A surface that mixes long, charged side chains with nonpolar ones and exposed backbone sets a binder a mixed chemical problem, since any polar group stripped of water needs a new partner. Here that surface spans helix, loop and strand on an excisionase-family DNA binding domain from Mycobacteriaceae, and the binder is a nanobody. All structures and binding effects below are predictions, and none has been measured.

Target: MSENDMVTEQLADTVDESPLHTVPEPPRLYTMEEAADRLRVSREYLYRLRKSGDLIVVKFGRRVLVESAEIDRVIAAARTAA

Starting nanobody: QVQLQESGGGLVQPGGSLRLSCAASGSISRFNQLGWYRQDPGKGRELVALINKRGNTLYAGSVKGRFTISRDNAKNTVYLEMSSLKPEDTAVYYCNADLLTEDYHDETFWGQGTQVTVSS

Co-folded model of the target and the binder:
Amino acid sequence: MSENDMVTEQLADTVDESPLHTVPEPPRLYTMEEAADRLRVSREYLYRLRKSGDLIVVKFGRRVLVESAEIDRVIAAARTAA
Amino acid sequence: QVQLQESGGGLVQPGGSLRLSCAASGSISRFNQLGWYRQDPGKGRELVALINKRGNTLYAGSVKGRFTISRDNAKNTVYLEMSSLKPEDTAVYYCNADLLTEDYHDETFWGQGTQVTVSS
Repeated sequence: MSENDMVTEQLADTVDESPLHTVPEPPRLYTMEEAADRLRVSREYLYRLRKSGDLIVVKFGRRVLVESAEIDRVIAAARTAA
Repeated sequence: QVQLQESGGGLVQPGGSLRLSCAASGSISRFNQLGWYRQDPGKGRELVALINKRGNTLYAGSVKGRFTISRDNAKNTVYLEMSSLKPEDTAVYYCNADLLTEDYHDETFWGQGTQVTVSS
């Protein structure tokens, strides 16, 4: 099955006392491979960003994941550096 | 071989504050990322807060605005300042350190945990 099923299950388990869309959408989590694909870079480049302190990752068991907001930050940083 | 020792947990009333400390046996400046996770009995560990070697932070939504992570490289210590504590913050809090090796393997270190109990 696709990686989307895992993200959907996590969203369903989050208890949210807010009944409206006043809360920001929950962060989508990506594997290192998925994050690299979205940024159109190699996985090695992302590991270099981790090593330099330019990418924060979340540990989930043995899994290493990247939040969608962190991907957006990397894209924004690249636009200002170009 | 790196050892992490948490301290500062305890019993506190709702609305109270605590400061957790995590002392490392070696230099924390070498870790790519440091953080705090928490766990209720019988459940998985959940993220609380992360800080990397550049000082960038990430917080779980449930604690944002109430908790602050910081690091003191000179003391080889990571802190979690907790305020406006709620009963749902009751958990064992674990210090975490992540080292990414030159060949991009993760080396992950955990402390023993410190209990935080928020109850009236």

Numbering runs sequentially along each chain, with no antibody scheme. Substitutions are always in the binder, and each trial is compared with the parent sequence, the best design up to that point.

What does Q33M + L58K do? It is predicted to be deleterious. In the parent sequence, Q33 in CDR1 hydrogen-bonds to the backbone of target V57, and L58 in CDR2 rests against target I56 and E67. Methionine lacks the amide and lysine puts a charge beside a nonpolar residue, but the variant has no reliable pose in which to check either effect.

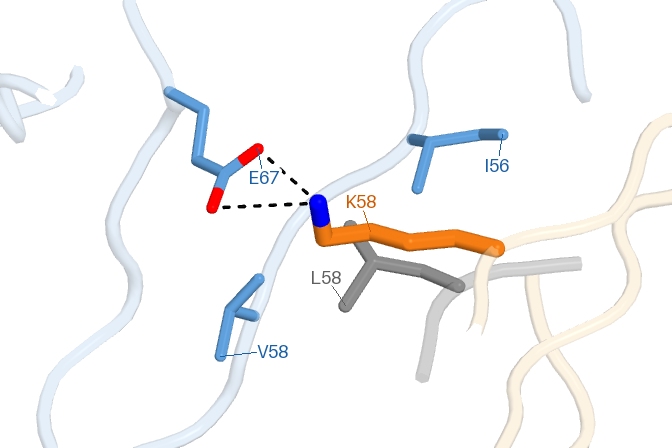
L58K near target I56, V58 and E67, with the old side chain gray, the new one orange and target residues blue. Dashes in these pictures mark polar contacts in a single prediction; a bond that most other predictions lack is treated as absent in the text.

How does K53E + T57Y + D106W fare? Predicted affinity decreases sharply. Binder K53 and T57 only graze the target, whereas D106 in CDR3 forms salt bridges with target R50 and K59. The variant cannot be placed with confidence, but losing that acid is a plausible cause.

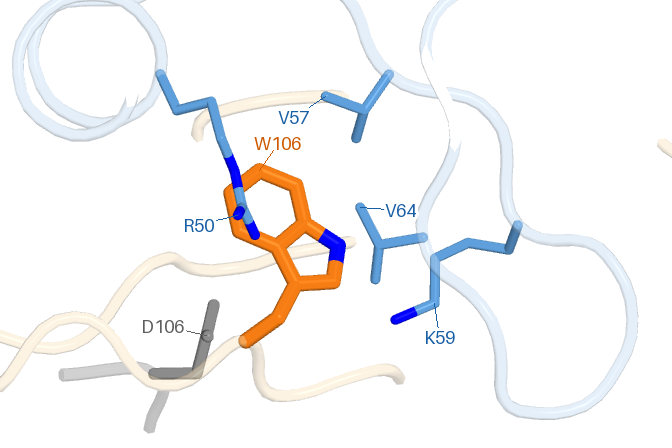
D106W with target R50, V57, K59 and V64.

What about K53H + L100W? The modelled interaction gets weaker. L100 in CDR3 nestles against Y47, R50 and K51 of the target helix, and its backbone hydrogen-bonds to K51. Tryptophan may be too bulky there, though the pose is uncertain and binder position 53 changes too.

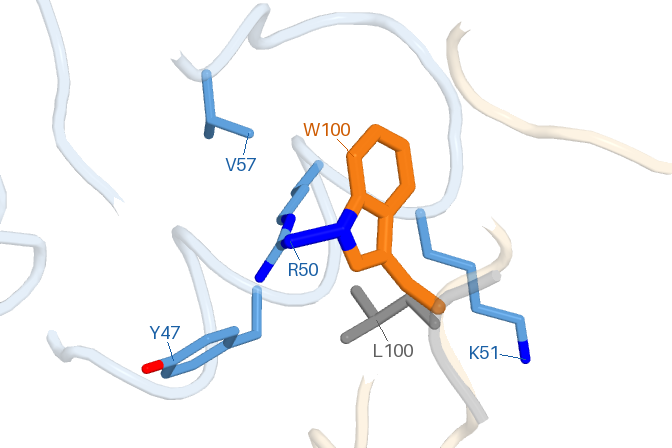
L100W with target Y47, R50, K51 and V57.

What follows from D98W + D106V? The pair is predicted to be strongly deleterious. Both CDR3 aspartates pair with target R50 and K59, and neither replacement is charged. No dependable pose emerges, but this basic patch is presumably left short of partners.

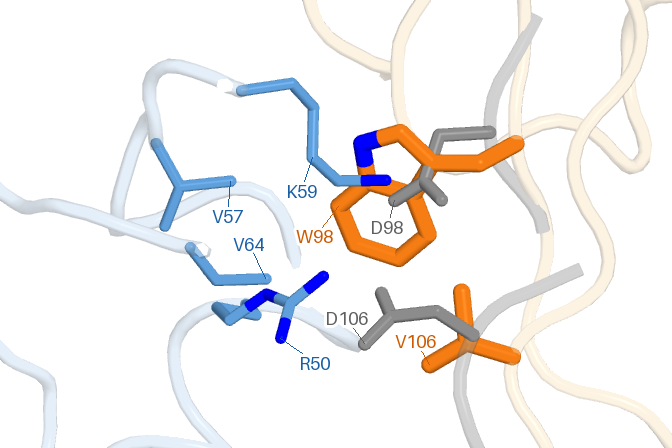
D98W + D106V, laid onto the earlier design's pose, with target R50, V57, K59 and V64.

How does L58H + L100W compare? Predicted affinity decreases. Aromatic rings replace two leucines, one beside target I56 and E67, the other against the target helix. With the binding mode unresolved, the cost cannot be assigned to either.

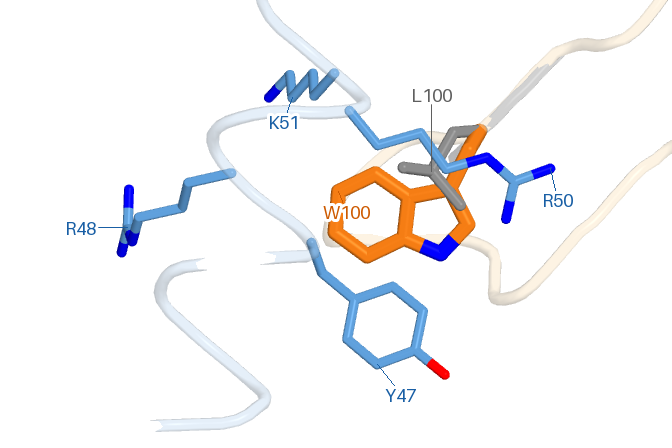
L100W with target Y47, R48, R50 and K51.

What is the effect of D98W + E102D + Y104W? The modelled interaction weakens. In CDR3, E102 just brushes target K51, Y104 lies against target E44 and Y47, and D98 bridges to target R50 and K59. The lost charge at 98 is a likely contributor, although there is no trustworthy pose to show it.

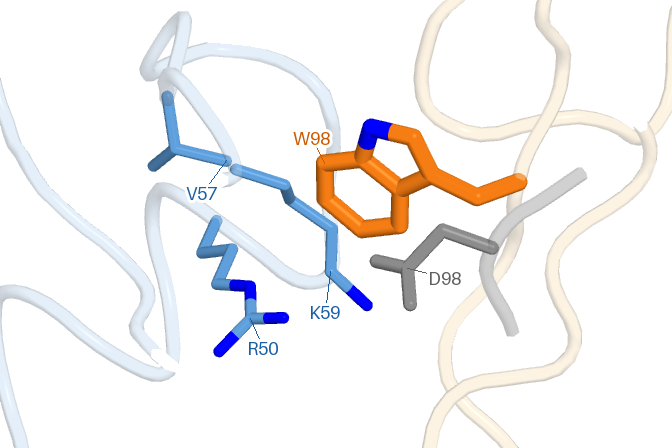
D98W with target R50, V57 and K59.

Where does L50H + R54K + D98Y lead? It is predicted to be deleterious. Binder L50 covers target I56 and V58, while binder R54 hydrogen-bonds to the backbone of target S52 and pairs with target D54. Lysine keeps that charge, but histidine makes a nonpolar contact more polar and tyrosine removes the acid at 98. The new contacts cannot be modelled reliably.

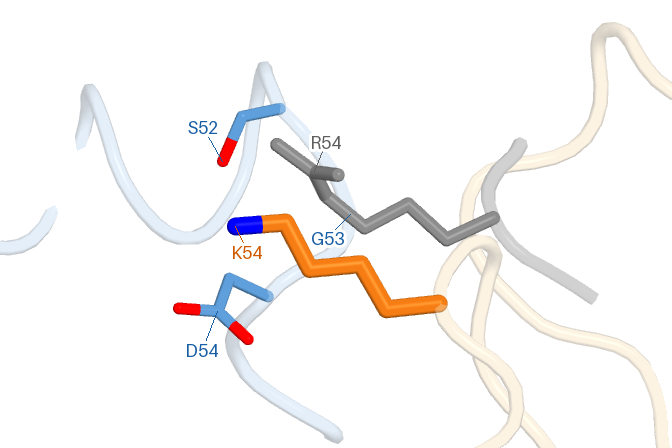
R54K with target S52, G53 and D54.

What comes of N32D + L58S + D106E? The set is predicted to be neutral, and the parent sequence stays. Binder D32 trades a hydrogen bond with the backbone of target K51 for a salt bridge to it. Binder S58 keeps target I56 but loses E67, and E106 retains the bridges to target R50 and K59 while reaching V64. Binder K53 now sits near the like charge of target K51, so gains and costs may cancel.

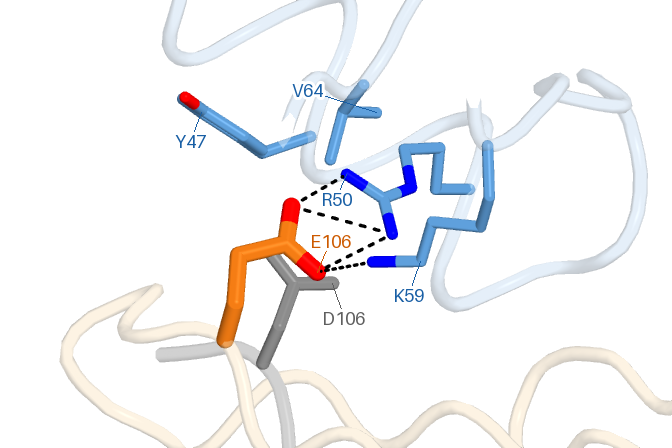
D106E with target Y47, R50, K59 and V64.

What happens with L50I + R54T? Predicted affinity increases, and this becomes the parent sequence. Binder I50 still covers target I56 and V58, and Q33 gains contact with I56. Binder T54 gives up the salt bridge to target D54 and hydrogen-bonds to the backbone of target G53 instead of S52. A short hydroxyl side chain may suit this loop better than a flexible arginine, though the isoleucine could also be responsible.

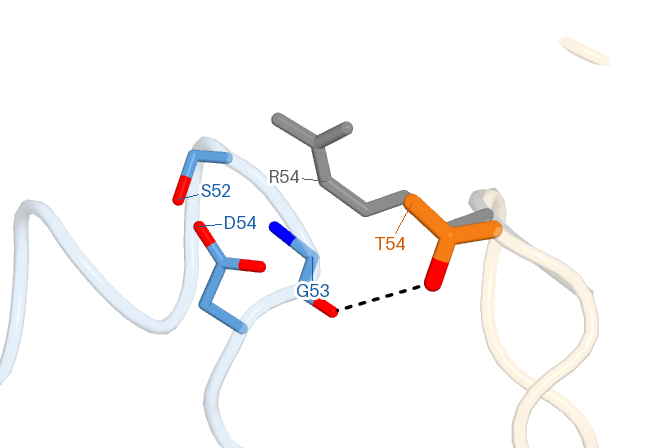
R54T with target S52, G53 and D54.

How does L58F + D103A + D106E turn out? The modelled interaction gets weaker. Binder F58 leaves target I56 for E67 and A69, and binder I50 loses target V58. Position 103 makes no lasting contact either way, while E106 keeps target R50 and exchanges K59 for a hydrogen bond to Y47. Despite added contacts from binder N32 and W110, disturbed nonpolar packing may tip the balance.

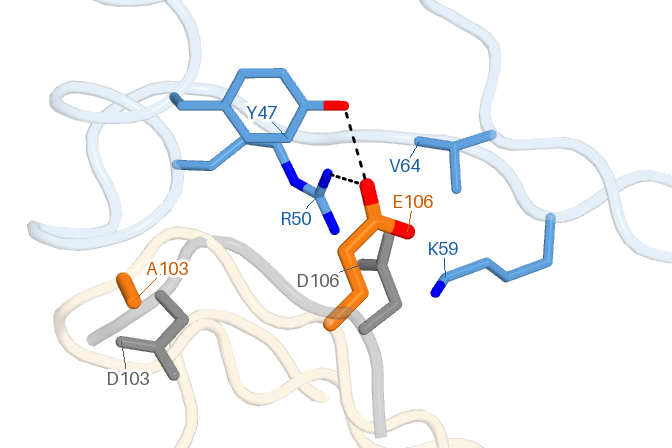
D106E + D103A with target Y47, R50, K59 and V64.

What does N32S + N52S + D106E bring? It is predicted to be strongly beneficial, and all three substitutions are carried forward. Binder S32 leans on target K51, where the parent's asparagine bonded to the backbone of R50. Binder S52 keeps its hydrogen bond to the backbone of target G53 and now also rests against that residue. E106 again pairs with target R50 and bonds to Y47, Y104 gains target R48 and K51, and framework W110 meets target K59. Since D106E also appears in neutral and deleterious trials, the small serines may matter by allowing a closer fit.

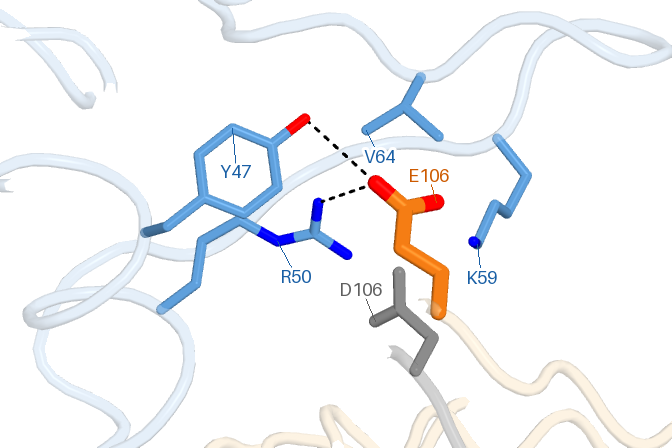
D106E with target Y47, R50, K59 and V64.

What is the result of S32W + S52Q? Predicted affinity falls steeply. The binder's serines sit against target K51 and against target G53 and I56, respectively. Larger side chains could crowd these spots, but no credible pose is available to confirm that.

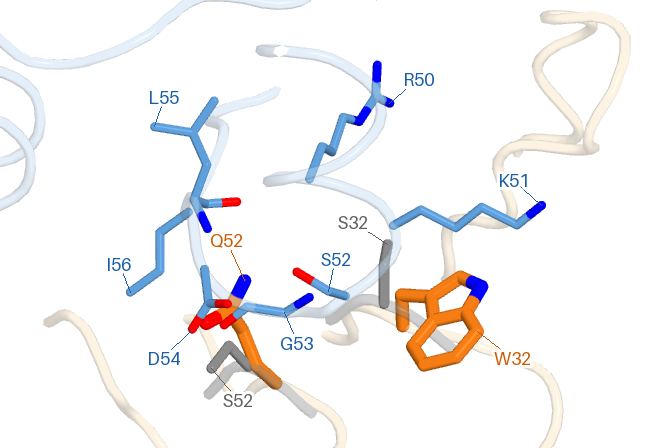
S52Q + S32W with target R50, K51, S52, G53, D54, L55 and I56.

And L58A + T108D? The modelled interaction gets stronger, giving a new parent sequence. In CDR3, D108 turns a hydrogen bond with target K59 into a salt bridge, plausibly filling the role that position 106 has vacated. Binder A58 keeps target I56 and releases E67, while binder S52 loses I56. The added charge pair is an appealing explanation, but neither substitution is tested alone.

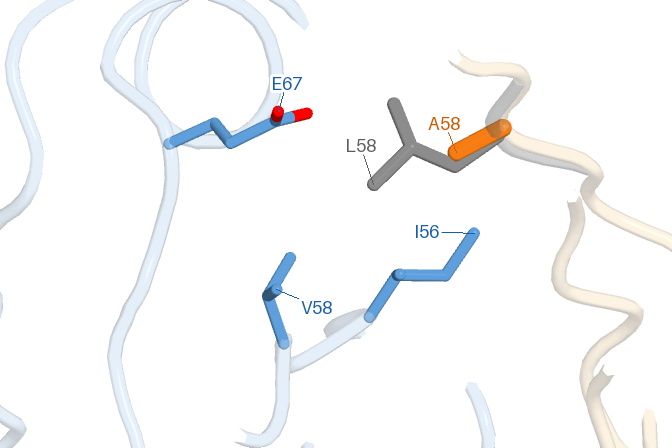
L58A with target I56, V58 and E67.

How does S32N + N56S + D98L perform? It is predicted to be deleterious. Binder N32 adds a hydrogen bond to the backbone of target K51, and binder position 56 remains peripheral. L98 still touches target K59 but cannot form salt bridges with it or R50. Binder Y104 also loses target R48, and E106 its bond to target Y47. The few new contacts apparently do not compensate.

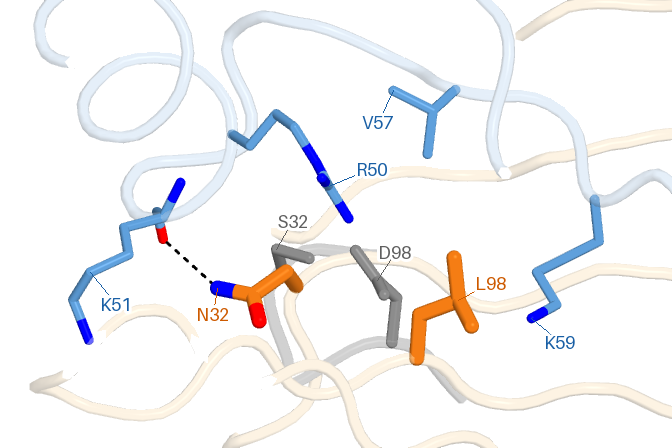
S32N + D98L with target R50, K51, V57 and K59.

What changes with I50V + S52E + A97G? Predicted affinity decreases. Binder E52 bonds to the backbone of target D54 and L55 instead of G53, which brings an acid close to the acidic D54. The shorter binder V50 no longer reaches target V58, binder A58 loses target I56, and position 97 stays marginal. Thinner nonpolar coverage and charge repulsion could both contribute.

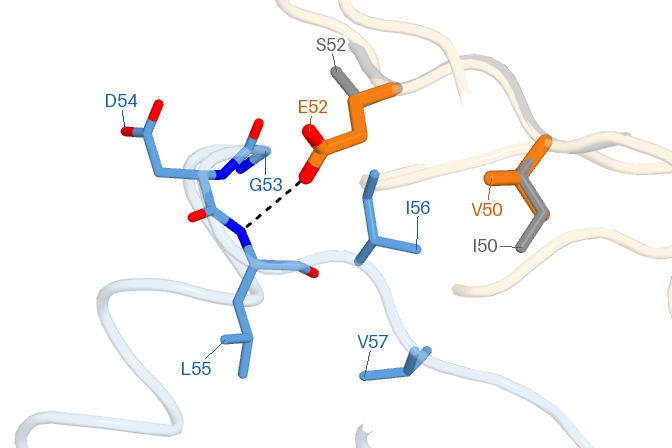
S52E + I50V, with the old binder laid onto the new pose, near target G53, D54, L55, I56 and V57.

What does I50N + L100W give? The modelled interaction gets much weaker. Binder N50 gains a hydrogen bond to the backbone of target V57 but loses V58. W100 still touches target Y47, R50 and K51, yet the backbone hydrogen bond to K51 is gone. Binder E106 also loses target Y47, though it regains K59. A polar group on the nonpolar patch and an oversized ring on the helix may each be costly.

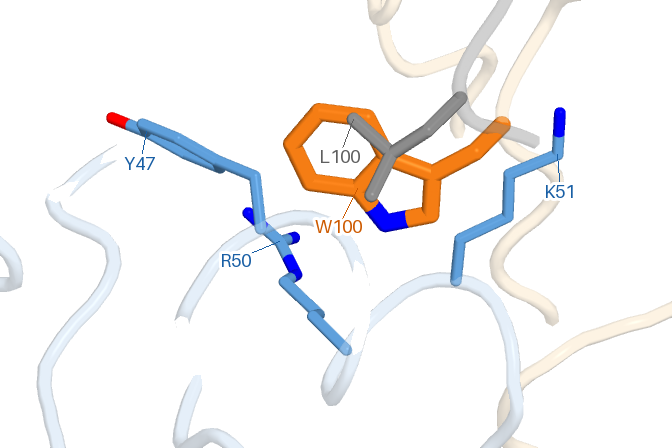
L100W with target Y47, R50 and K51.

What about S52N + D98L? Predicted affinity decreases greatly. Binder N52 makes the same contacts with target G53 as serine, while L98 again forfeits the salt bridges to target R50 and K59. Binder L100 also loses its hydrogen bond to target K51. The missing acid is the likeliest cause, although the contacts do not clearly explain why this loss exceeds the earlier one with D98L.

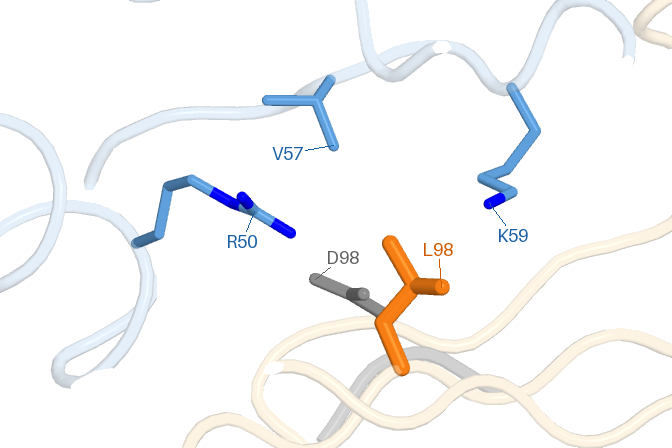
D98L with target R50, V57 and K59.

The best design overall carries N32S + L50I + N52S + R54T + L58A + D106E + T108D. It has a confidently modelled interface and is predicted to bind far more strongly than the starting nanobody.

Final nanobody: QVQLQESGGGLVQPGGSLRLSCAASGSISRFSQLGWYRQDPGKGRELVAIISKTGNTAYAGSVKGRFTISRDNAKNTVYLEMSSLKPEDTAVYYCNADLLTEDYHEEDFWGQGTQVTVSS

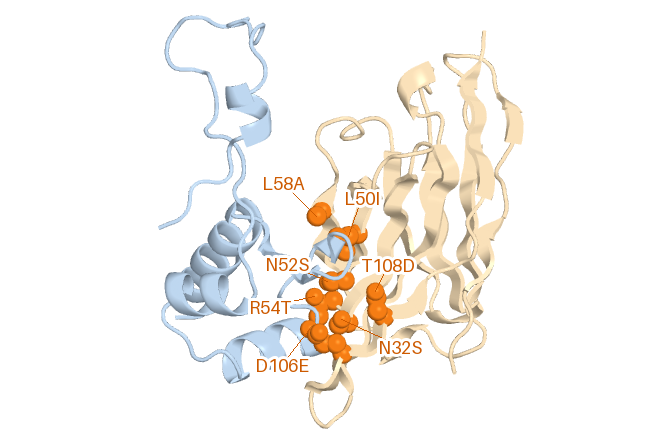
The final complex, with the target pale blue, the binder pale orange and side chains that differ from the start as orange spheres.

The predictions favor an acidic CDR3 facing the target's basic residues: D98 for R50 and K59, E106 for R50 and Y47, D108 for K59, and E102 for K51. Binder L100 and Y104 lie along the target helix. Target I56 and V58 suit aliphatic cover from binder I50 and framework L47, with alanine sufficient at binder position 58. Small hydroxyl side chains are favored at binder positions 32, 52 and 54, the latter two bonding to the backbone of target G53, while binder Q33 and Y37 hold the backbone of target V57 and K59.

The predictions disfavor removing the acid at binder position 98 or 106, placing tryptophan at 100, shrinking position 50 or making it polar, and crowding 32 and 52 with large side chains. Because every trial combines substitutions, these preferences remain inferences, best supported where a pattern recurs, as at 98 and 100.